The binder, a nanobody (VHH), covers a patch of a DUF5659 domain-containing protein from Clostridia made up of the N-terminal segment, a stretch of β-strands and an adjoining loop. This surface mixes exposed hydrophobic side chains with lysines and glutamates.

Target sequence: MKREPFYTKDLHFAAYLLLEGYQPEIKVPFQGAKKVMFLYPEADFSTLRDLRTRFEGDKNLTVNLFDYVRAMRELGDRINYIKRETLKKEAGQNDRNEATGQQPTI

Starting binder sequence: QLQLVESGGGLVQAGGSLRLSCTASGSSVAMGWFRQGPGKEREFVASIFVNDGMTYYVDSVKGRFTISRDNAKNTLYLQMNSLKSEDTAVYYCAAHPDDSPDWFQHWGKGTRVTVSS

Folding the sequences together gives this model.
């Protein structure tokens, strides 16, 4: 059975997932949110859930420090970028007072 | 206290169309549809993110179902086209508030869809 997209708000876990070869879709959940969501719609949900369990509980888990610091920096840059782009869209949407794309079908 | 009320279920012939609606009493980060067929576990159907409008679909409904949302009415829709007998299920509206660690903690009571041959 297909599952809903896996997500996390944990930047440290998202950086670990980069090292494991998983690329997130980064979303700002609402205007002014401090934390973003990292979505993985194409990844196997159970696999990522198991990785999260290991990441949160395995005190012997190791990563290459140089690679991990670089992953953290990359995600930081991407978060800043998407926050700026989301603010641009919200400002344009407010000016137009746009409803959803739903036409009256009734 | 977030309330979700589904409507629009019914009996429809295979190949037909149906539109489900769900009205929410509060805000959420994402909304979605799940379904439970006879003798089956509940499964994901589709979701939409409120802020950016991005949509996600289970493979079995891609190209046939369309999720959408009217922000002004706080209403979620599921347009179901080219319906098949395997789409027969109780369809649940679900919502995800910001601070939950698990997806879709709030559920409606469901609306039944029956697809006949």
């Amino acid at each position: 059975m297909k599952r809903e997209p896996f997500y996390t708000k944990d930047l440290h876990f998202a950086a670990y997932l980069l090292l494991e070869g998983y690329q997130p879709e980064i979303k700002v959940p609402f205007q002014g949110a401090k934390k973003v969501m990292f979505l993985y719609p194409e990844a196997d949900f159970s696999t990522l859930r198991d990785l999260r369990t290991r990441f949160e509980g395995d005190k012997n888990l190791t990563v290459n420090l140089f690679d991990y610091v670089r992953a953290m920096r990359e995600l930081g840059d991407r978060i800043n970028y998407i926050k700026r782009e989301t603010l641009k869209k919200e400002a344009g949407q407010n000016d137009r007072n746009e409803a959803t794309g739903q036409q009256p079908t009734i | 206290q977030l309330q979700l009320v589904e409507s629009g279920g019914g009996l429809v012939q295979a190949g037909g169309s149906l539109r489900l609606s769900c009205t929410a009493s509060g805000s959420s980060v994402a909304m979605g549809w799940f379904r439970q067929g006879p003798g089956k576990e509940r499964e994901f159907v589709a979701s939409i993110f409120v802020n950016d409008g991005m949509t996600y679909y289970v493979d079995s409904v891609k190209g046939r179902f369309t999720i959408s949302r009217d922000n002004a009415k706080n209403t979620l829709y599921l347009q179901m086209n080219s319906l098949k007998s395997e789409d027969t299920a109780v369809y649940y509206c679900a919502a995800h508030p910001d601070d939950s660690p698990d997806w879709f903690q709030h559920w409606g009571k469901g609306t039944r869809v029956t697809v006949s041959s």

Numbering runs sequentially along each chain and follows no antibody scheme. Every structure and binding effect here is computed, and none is measured. Each mutant is built on the working design, the best so far, and is carried forward only if it outranks that design.

## Mutant 1: D52E/M54E

Binder Asp52 forms a salt bridge with target Lys27, and binder Met54 rests against the same lysine. Turning both into glutamate is predicted to diminish binding sharply. The mutant has no reliable placement on the target, which suggests that extra negative charge near a lysine is not enough on its own.

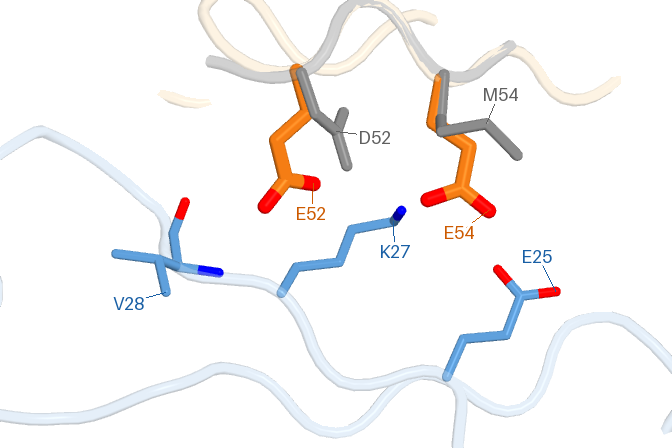
D52E/M54E overlaid on the earlier pose near target Glu25 and Lys27, with old side chains gray, new ones orange and target residues blue. In every panel, a dashed line is a polar contact in that particular model; the text goes by what most predictions agree on, which may be fewer bonds.

## Mutant 2: W103G

This mutation removes binder Trp103, which touches target Glu4, Tyr7 and Met37 and hydrogen-bonds to the Pro5 backbone. The modelled interface holds about level, so the starting design stays. Gly103 only grazes target Tyr7, but binder Phe104 settles against target Glu4, perhaps offsetting the loss.

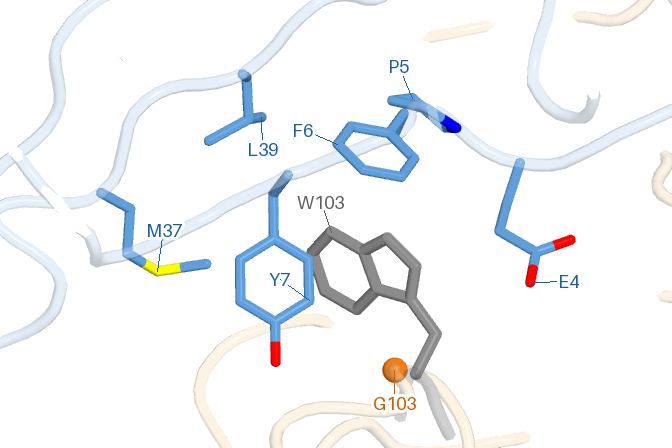
W103G beside target Glu4, Pro5, Tyr7 and Met37.

## Mutant 3: N51Y/M54D

Binder Asn51 hydrogen-bonds to the backbone of target Val28 and touches Pro29 and Phe30, while binder Met54 leans on target Lys27. The modelled interface improves, and this mutant becomes the working design.

Tyr51 lies along the target loop from Val28 to Gln31 and reaches a helix, touching Thr86 and hydrogen-bonding to Glu90. Binder Asp54 forms a salt bridge with target Lys27, despite the like charge of Glu25 nearby. The broad aromatic contact, the new ion pair or both could account for the gain.

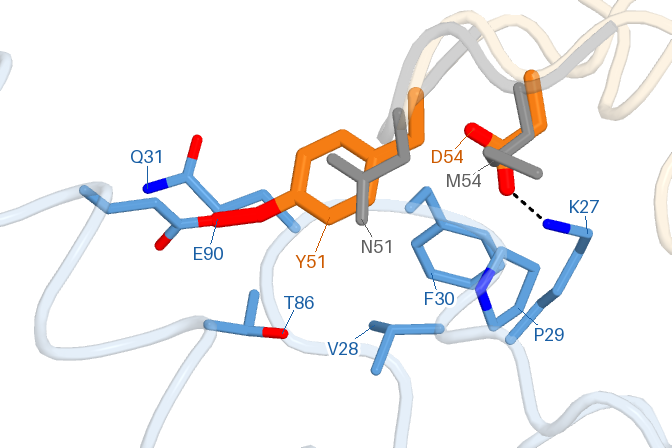
N51Y/M54D with target Lys27, the Val28 to Gln31 loop, Thr86 and Glu90.

## Mutant 4: D54W/D98Y

Two binder aspartates become aromatic: Asp54, paired with target Lys27, and Asp98, paired with target Lys9 and touching Phe30. The combination is expected to hurt badly.

Trp54 meets target Pro5, Lys27 and Pro41 and hydrogen-bonds to Glu25, while Tyr98 contacts target Lys9, Pro29 and Phe30. Both salt bridges disappear, however, and binder Tyr56 loses its hydrogen bonds to target Glu25 and Lys27 and its contact with Leu39. The added packing apparently cannot replace this polar network.

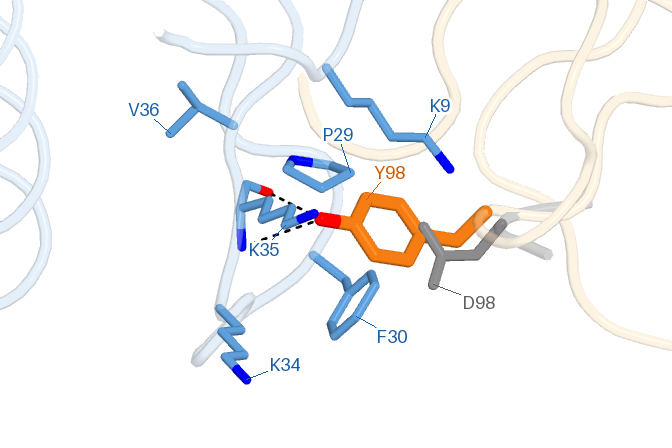
D98Y near target Lys9, Pro29 and Phe30.

## Mutant 5: D54Q/H96W

Binder Asp54 pairs with target Lys27, and binder His96 both rests on and hydrogen-bonds to target Tyr7. Mutating the two is predicted to diminish binding. Gln54 offers the lysine only a neutral hydrogen bond, Trp96 touches the tyrosine without bonding to it, and binder Tyr56 loses its hydrogen bond to target Lys27. Poorer polar pairing is a likely cause.

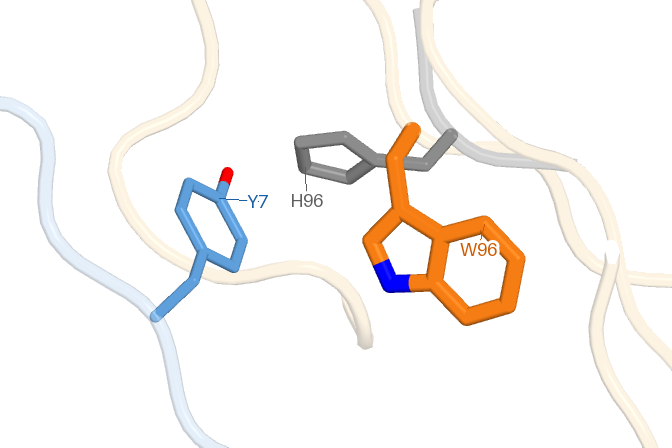
H96W, one of the paired mutations, beside target Tyr7.

## Mutant 6: H96W

Here binder His96, the partner of target Tyr7, changes alone. The modelled interface deteriorates severely, leaving no dependable bound arrangement. The indole may be too bulky for this site, though the contacts do not explain why it does less damage alongside D54Q.

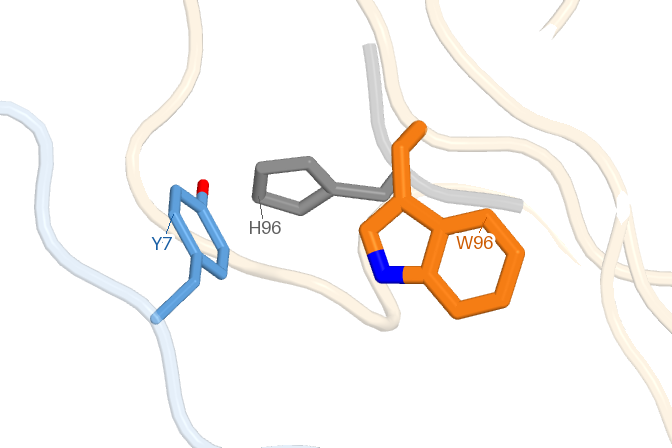
H96W alone beside target Tyr7.

## Mutant 7: H96L/D102E

Leucine replaces binder His96 against target Tyr7, and glutamate replaces binder Asp102, which has no stable target contact. The pair is predicted to boost binding and joins the working design.

Leu96 sits against target Tyr7 without a hydrogen bond, and Glu102 just brushes that ring. Binder Asp54 stops packing against target Lys27 but keeps its salt bridge. A compact hydrophobic side chain may suit the tyrosine well, but the gain cannot be assigned to either mutation alone.

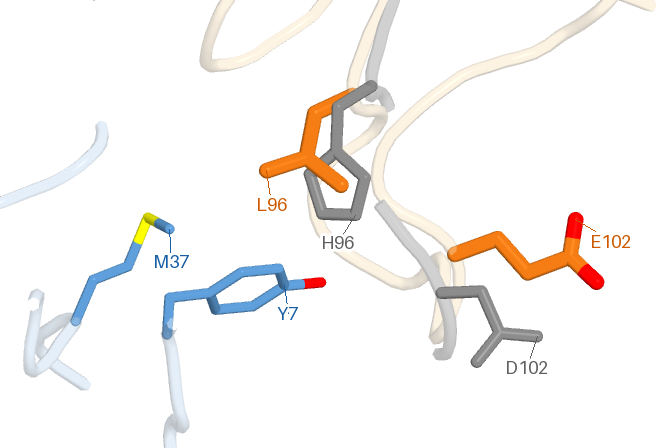
H96L/D102E near target Tyr7 and Met37.

## Mutant 8: V29F/Y51D

Binder Val29 touches target Pro29, and binder Tyr51 spans the target's loop and helix. With phenylalanine and aspartate in their places, binding is predicted to diminish greatly. No trustworthy complex emerges, so crowding at position 29 and the loss of the ring at 51 are both possible causes.

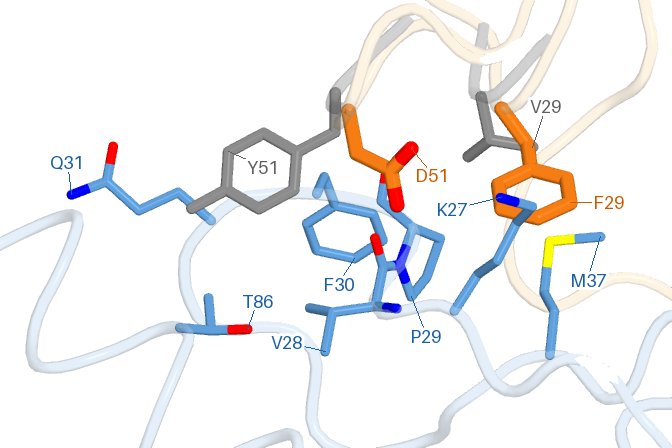
V29F/Y51D overlaid on the earlier pose near target Pro29, Phe30 and Thr86.

## Mutant 9: Y51D

Only binder Tyr51 changes, the residue that covers target Val28 to Gln31 and Thr86 and bonds to Glu90. This alone is expected to hurt severely, and again the binder cannot be placed reliably. Aspartate probably fails twice over, removing a broad packing surface and bringing negative charge toward target Glu90.

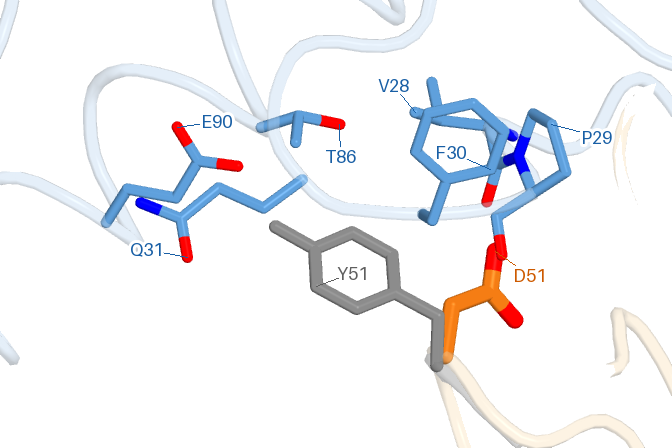
Y51D overlaid on the earlier pose with target Val28 to Gln31, Thr86 and Glu90.

## Mutant 10: V29Y/D52W

Large aromatics replace binder Val29, which rests on target Pro29, and binder Asp52, which pairs with target Lys27. The modelled interface deteriorates markedly.

Tyr29 reaches target Lys9, Pro29, Phe30 and Met37. Trp52 touches target Lys27, Thr86 and Lys89 and bonds to the Val28 backbone. Yet target Lys27 loses a salt bridge, its contact with binder Phe49 and its hydrogen bond to binder Tyr56, which plausibly outweighs the new contacts.

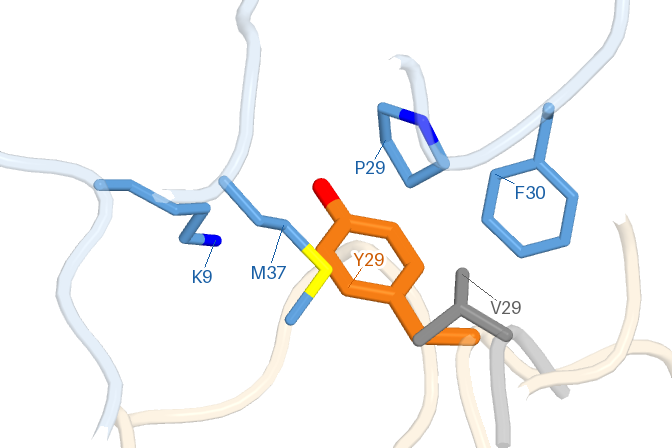
V29Y among target Lys9, Pro29, Phe30 and Met37.

## Mutant 11: F49R

Binder Phe49 lies on the target strands, across Lys27, Met37 and Leu39. Arginine here is expected to hurt a great deal, and the model finds no convincing way to seat the binder. A positive charge is probably a poor match for a hydrophobic patch bordered by lysine.

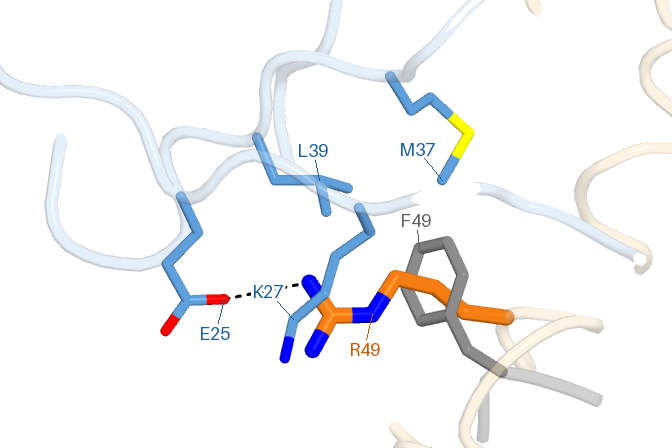
F49R facing target Glu25, Lys27, Met37 and Leu39.

## Mutant 12: Y51F

This mutation removes the hydroxyl of binder Tyr51, which hydrogen-bonds to target Glu90. Predicted binding is essentially unchanged, and the working design keeps tyrosine. Phe51 preserves the contacts with target Val28 to Gln31 and Thr86, suggesting that the ring matters more than the hydrogen bond.

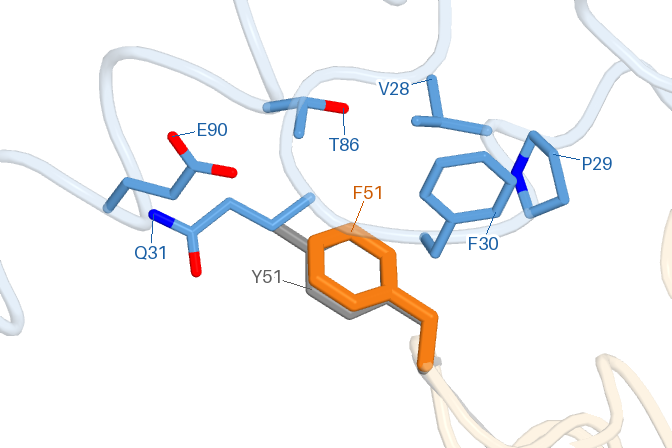
Y51F with target Val28 to Gln31, Thr86 and Glu90.

## Mutant 13: Y51S/L96F

Binder Tyr51, on the target's loop and helix, shrinks to serine, while binder Leu96, on target Tyr7, grows to phenylalanine. Together they are predicted to diminish binding steeply, with no reliable complex to inspect. Losing the ring at 51 may contribute, and bulk at 96 would echo H96W.

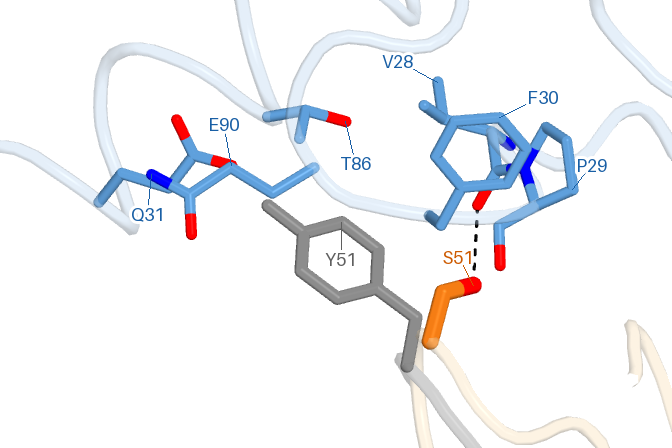
Y51S near target Pro29, Phe30, Thr86 and Glu90.

## Mutant 14: F49Y/D98M

Binder Phe49 covers target Lys27, Met37 and Leu39. Binder Asp98 touches target Phe30 and holds Lys9 through a salt bridge and a backbone hydrogen bond. When both change, the modelled interface deteriorates heavily.

The binder shifts, putting Tyr49 against target Tyr7, Lys9, Pro29 and Met37, and Met98 against target Pro5. Hydrogen bonds from binder Ser100 to target Tyr7 and from binder Trp103 to target Pro5 vanish. One or both original residues likely help set the binder's orientation.

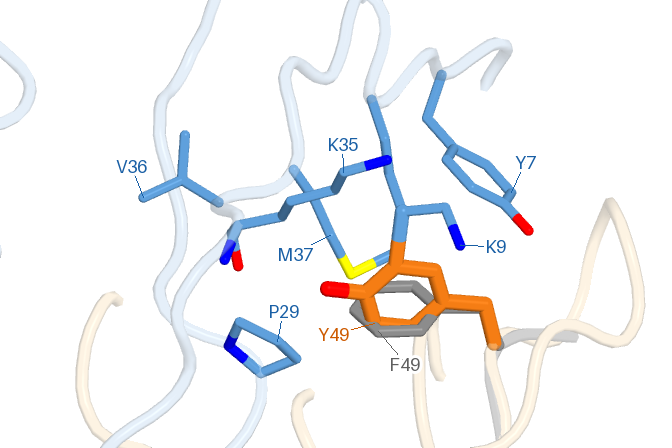
F49Y, with the old binder overlaid on the new pose, near target Tyr7, Lys9, Pro29 and Met37.

## Mutant 15: D52H/F104Y

Binder Asp52 pairs with target Lys27, whereas binder Phe104 only skims target Glu4. This double mutation is expected to hurt. His52 hydrogen-bonds to the backbone of target Val28, and Tyr104 to target Glu4. Target Lys27 regains packing from binder Asp54 but loses it from binder Phe49 and Tyr56. The new hydrogen bonds seem not to repay that rearrangement and the missing salt bridge.

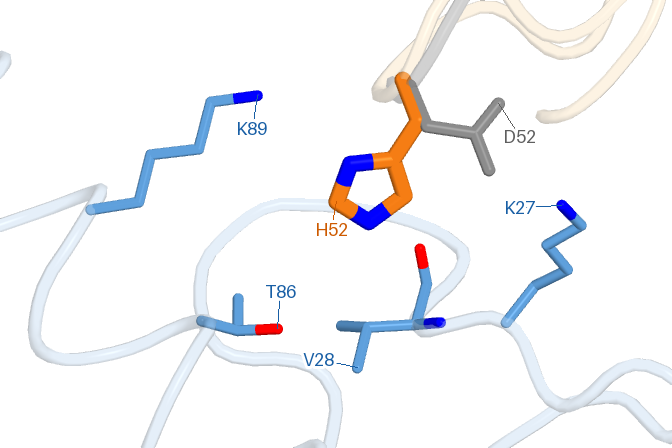
D52H near target Lys27, Val28, Thr86 and Lys89.

## Mutant 16: Y51S/W103G

Two binder aromatics are removed: Tyr51 from the target's loop and helix, and Trp103 from target Glu4, Pro5 and Tyr7. The modelled interface comes out about even, so the working design stands.

Ser51 hydrogen-bonds to the backbone of target Val28, and Gly103 hardly reaches target Tyr7. Serine is evidently tolerable in this setting, possibly because the two mutations have opposing effects.

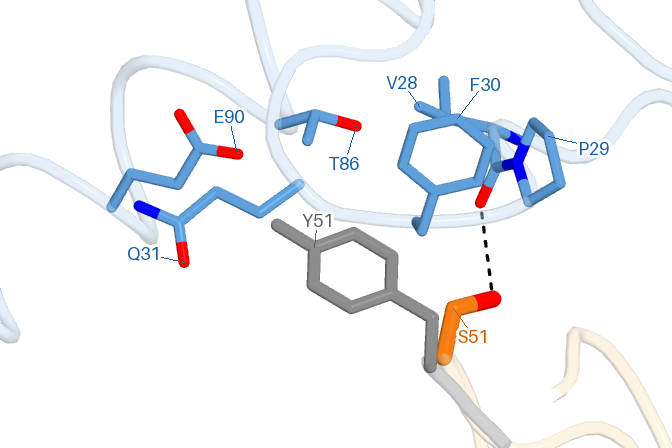
Y51S beside target Val28 to Gln31, Thr86 and Glu90.

## Mutant 17: W103G

Binder Trp103, which lies against target Glu4, Pro5 and Tyr7 and bonds to the Pro5 backbone, now changes alone. The mutation is expected to help and enters the working design.

Gly103 makes no lasting target contact, while binder Tyr51 adds packing against target Glu90. Removing the indole might let the binder settle better, but the contacts do not clearly explain the gain. The same mutation is neutral in the starting design, so its effect appears to depend on the rest of the sequence.

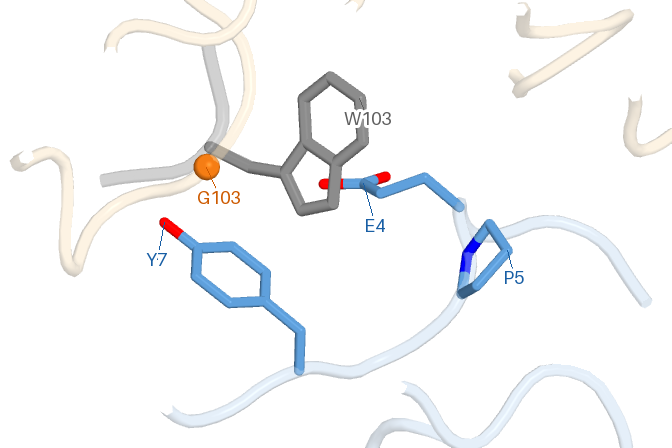
W103G near target Glu4, Pro5 and Tyr7.

## The best design

Mutant 17 ranks highest, carrying N51Y/M54D/H96L/D102E/W103G. It is predicted to bind far better than the starting design, and its interface is modelled with confidence.

Final binder sequence: QLQLVESGGGLVQAGGSLRLSCTASGSSVAMGWFRQGPGKEREFVASIFVYDGDTYYVDSVKGRFTISRDNAKNTLYLQMNSLKSEDTAVYYCAALPDDSPEGFQHWGKGTRVTVSS

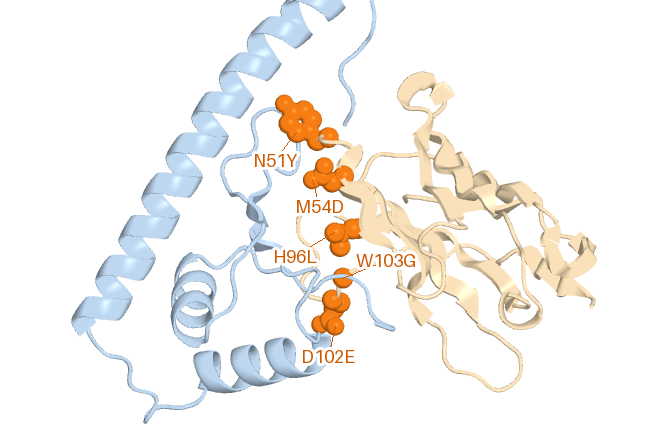
The whole final complex, with the target pale blue, the binder pale orange and side chains that differ from the start as orange spheres.

## What this target wants

The predictions favor an aromatic ring at binder position 51, either tyrosine or phenylalanine, laid across the target's Val28 to Gln31 loop and reaching the helix. They also favor phenylalanine at binder position 49 over target Met37 and Leu39, and a moderately sized residue such as leucine at binder position 96 against target Tyr7. Binder Val29 rests on target Pro29, and binder Phe34 and Phe44, neither of them varied, cover the target's N-terminal segment.

Around this packing, the preferred design meets the target's lysines with aspartates: binder positions 52 and 54 for Lys27, and 98 for Lys9. Binder Tyr56 adds hydrogen bonds to target Glu25 and Lys27. Every mutant that removes one of these aspartates ranks lower, although each carries a second mutation. Binder position 103 needs no large side chain, and glycine is favored once the other mutations are present.

The models argue against arginine at binder position 49, aspartate at 51 and tryptophan at 96, and less directly against aromatics at 29 or phenylalanine at 96. They also discourage trading a salt bridge for a bulky side chain, even one that touches more of the target.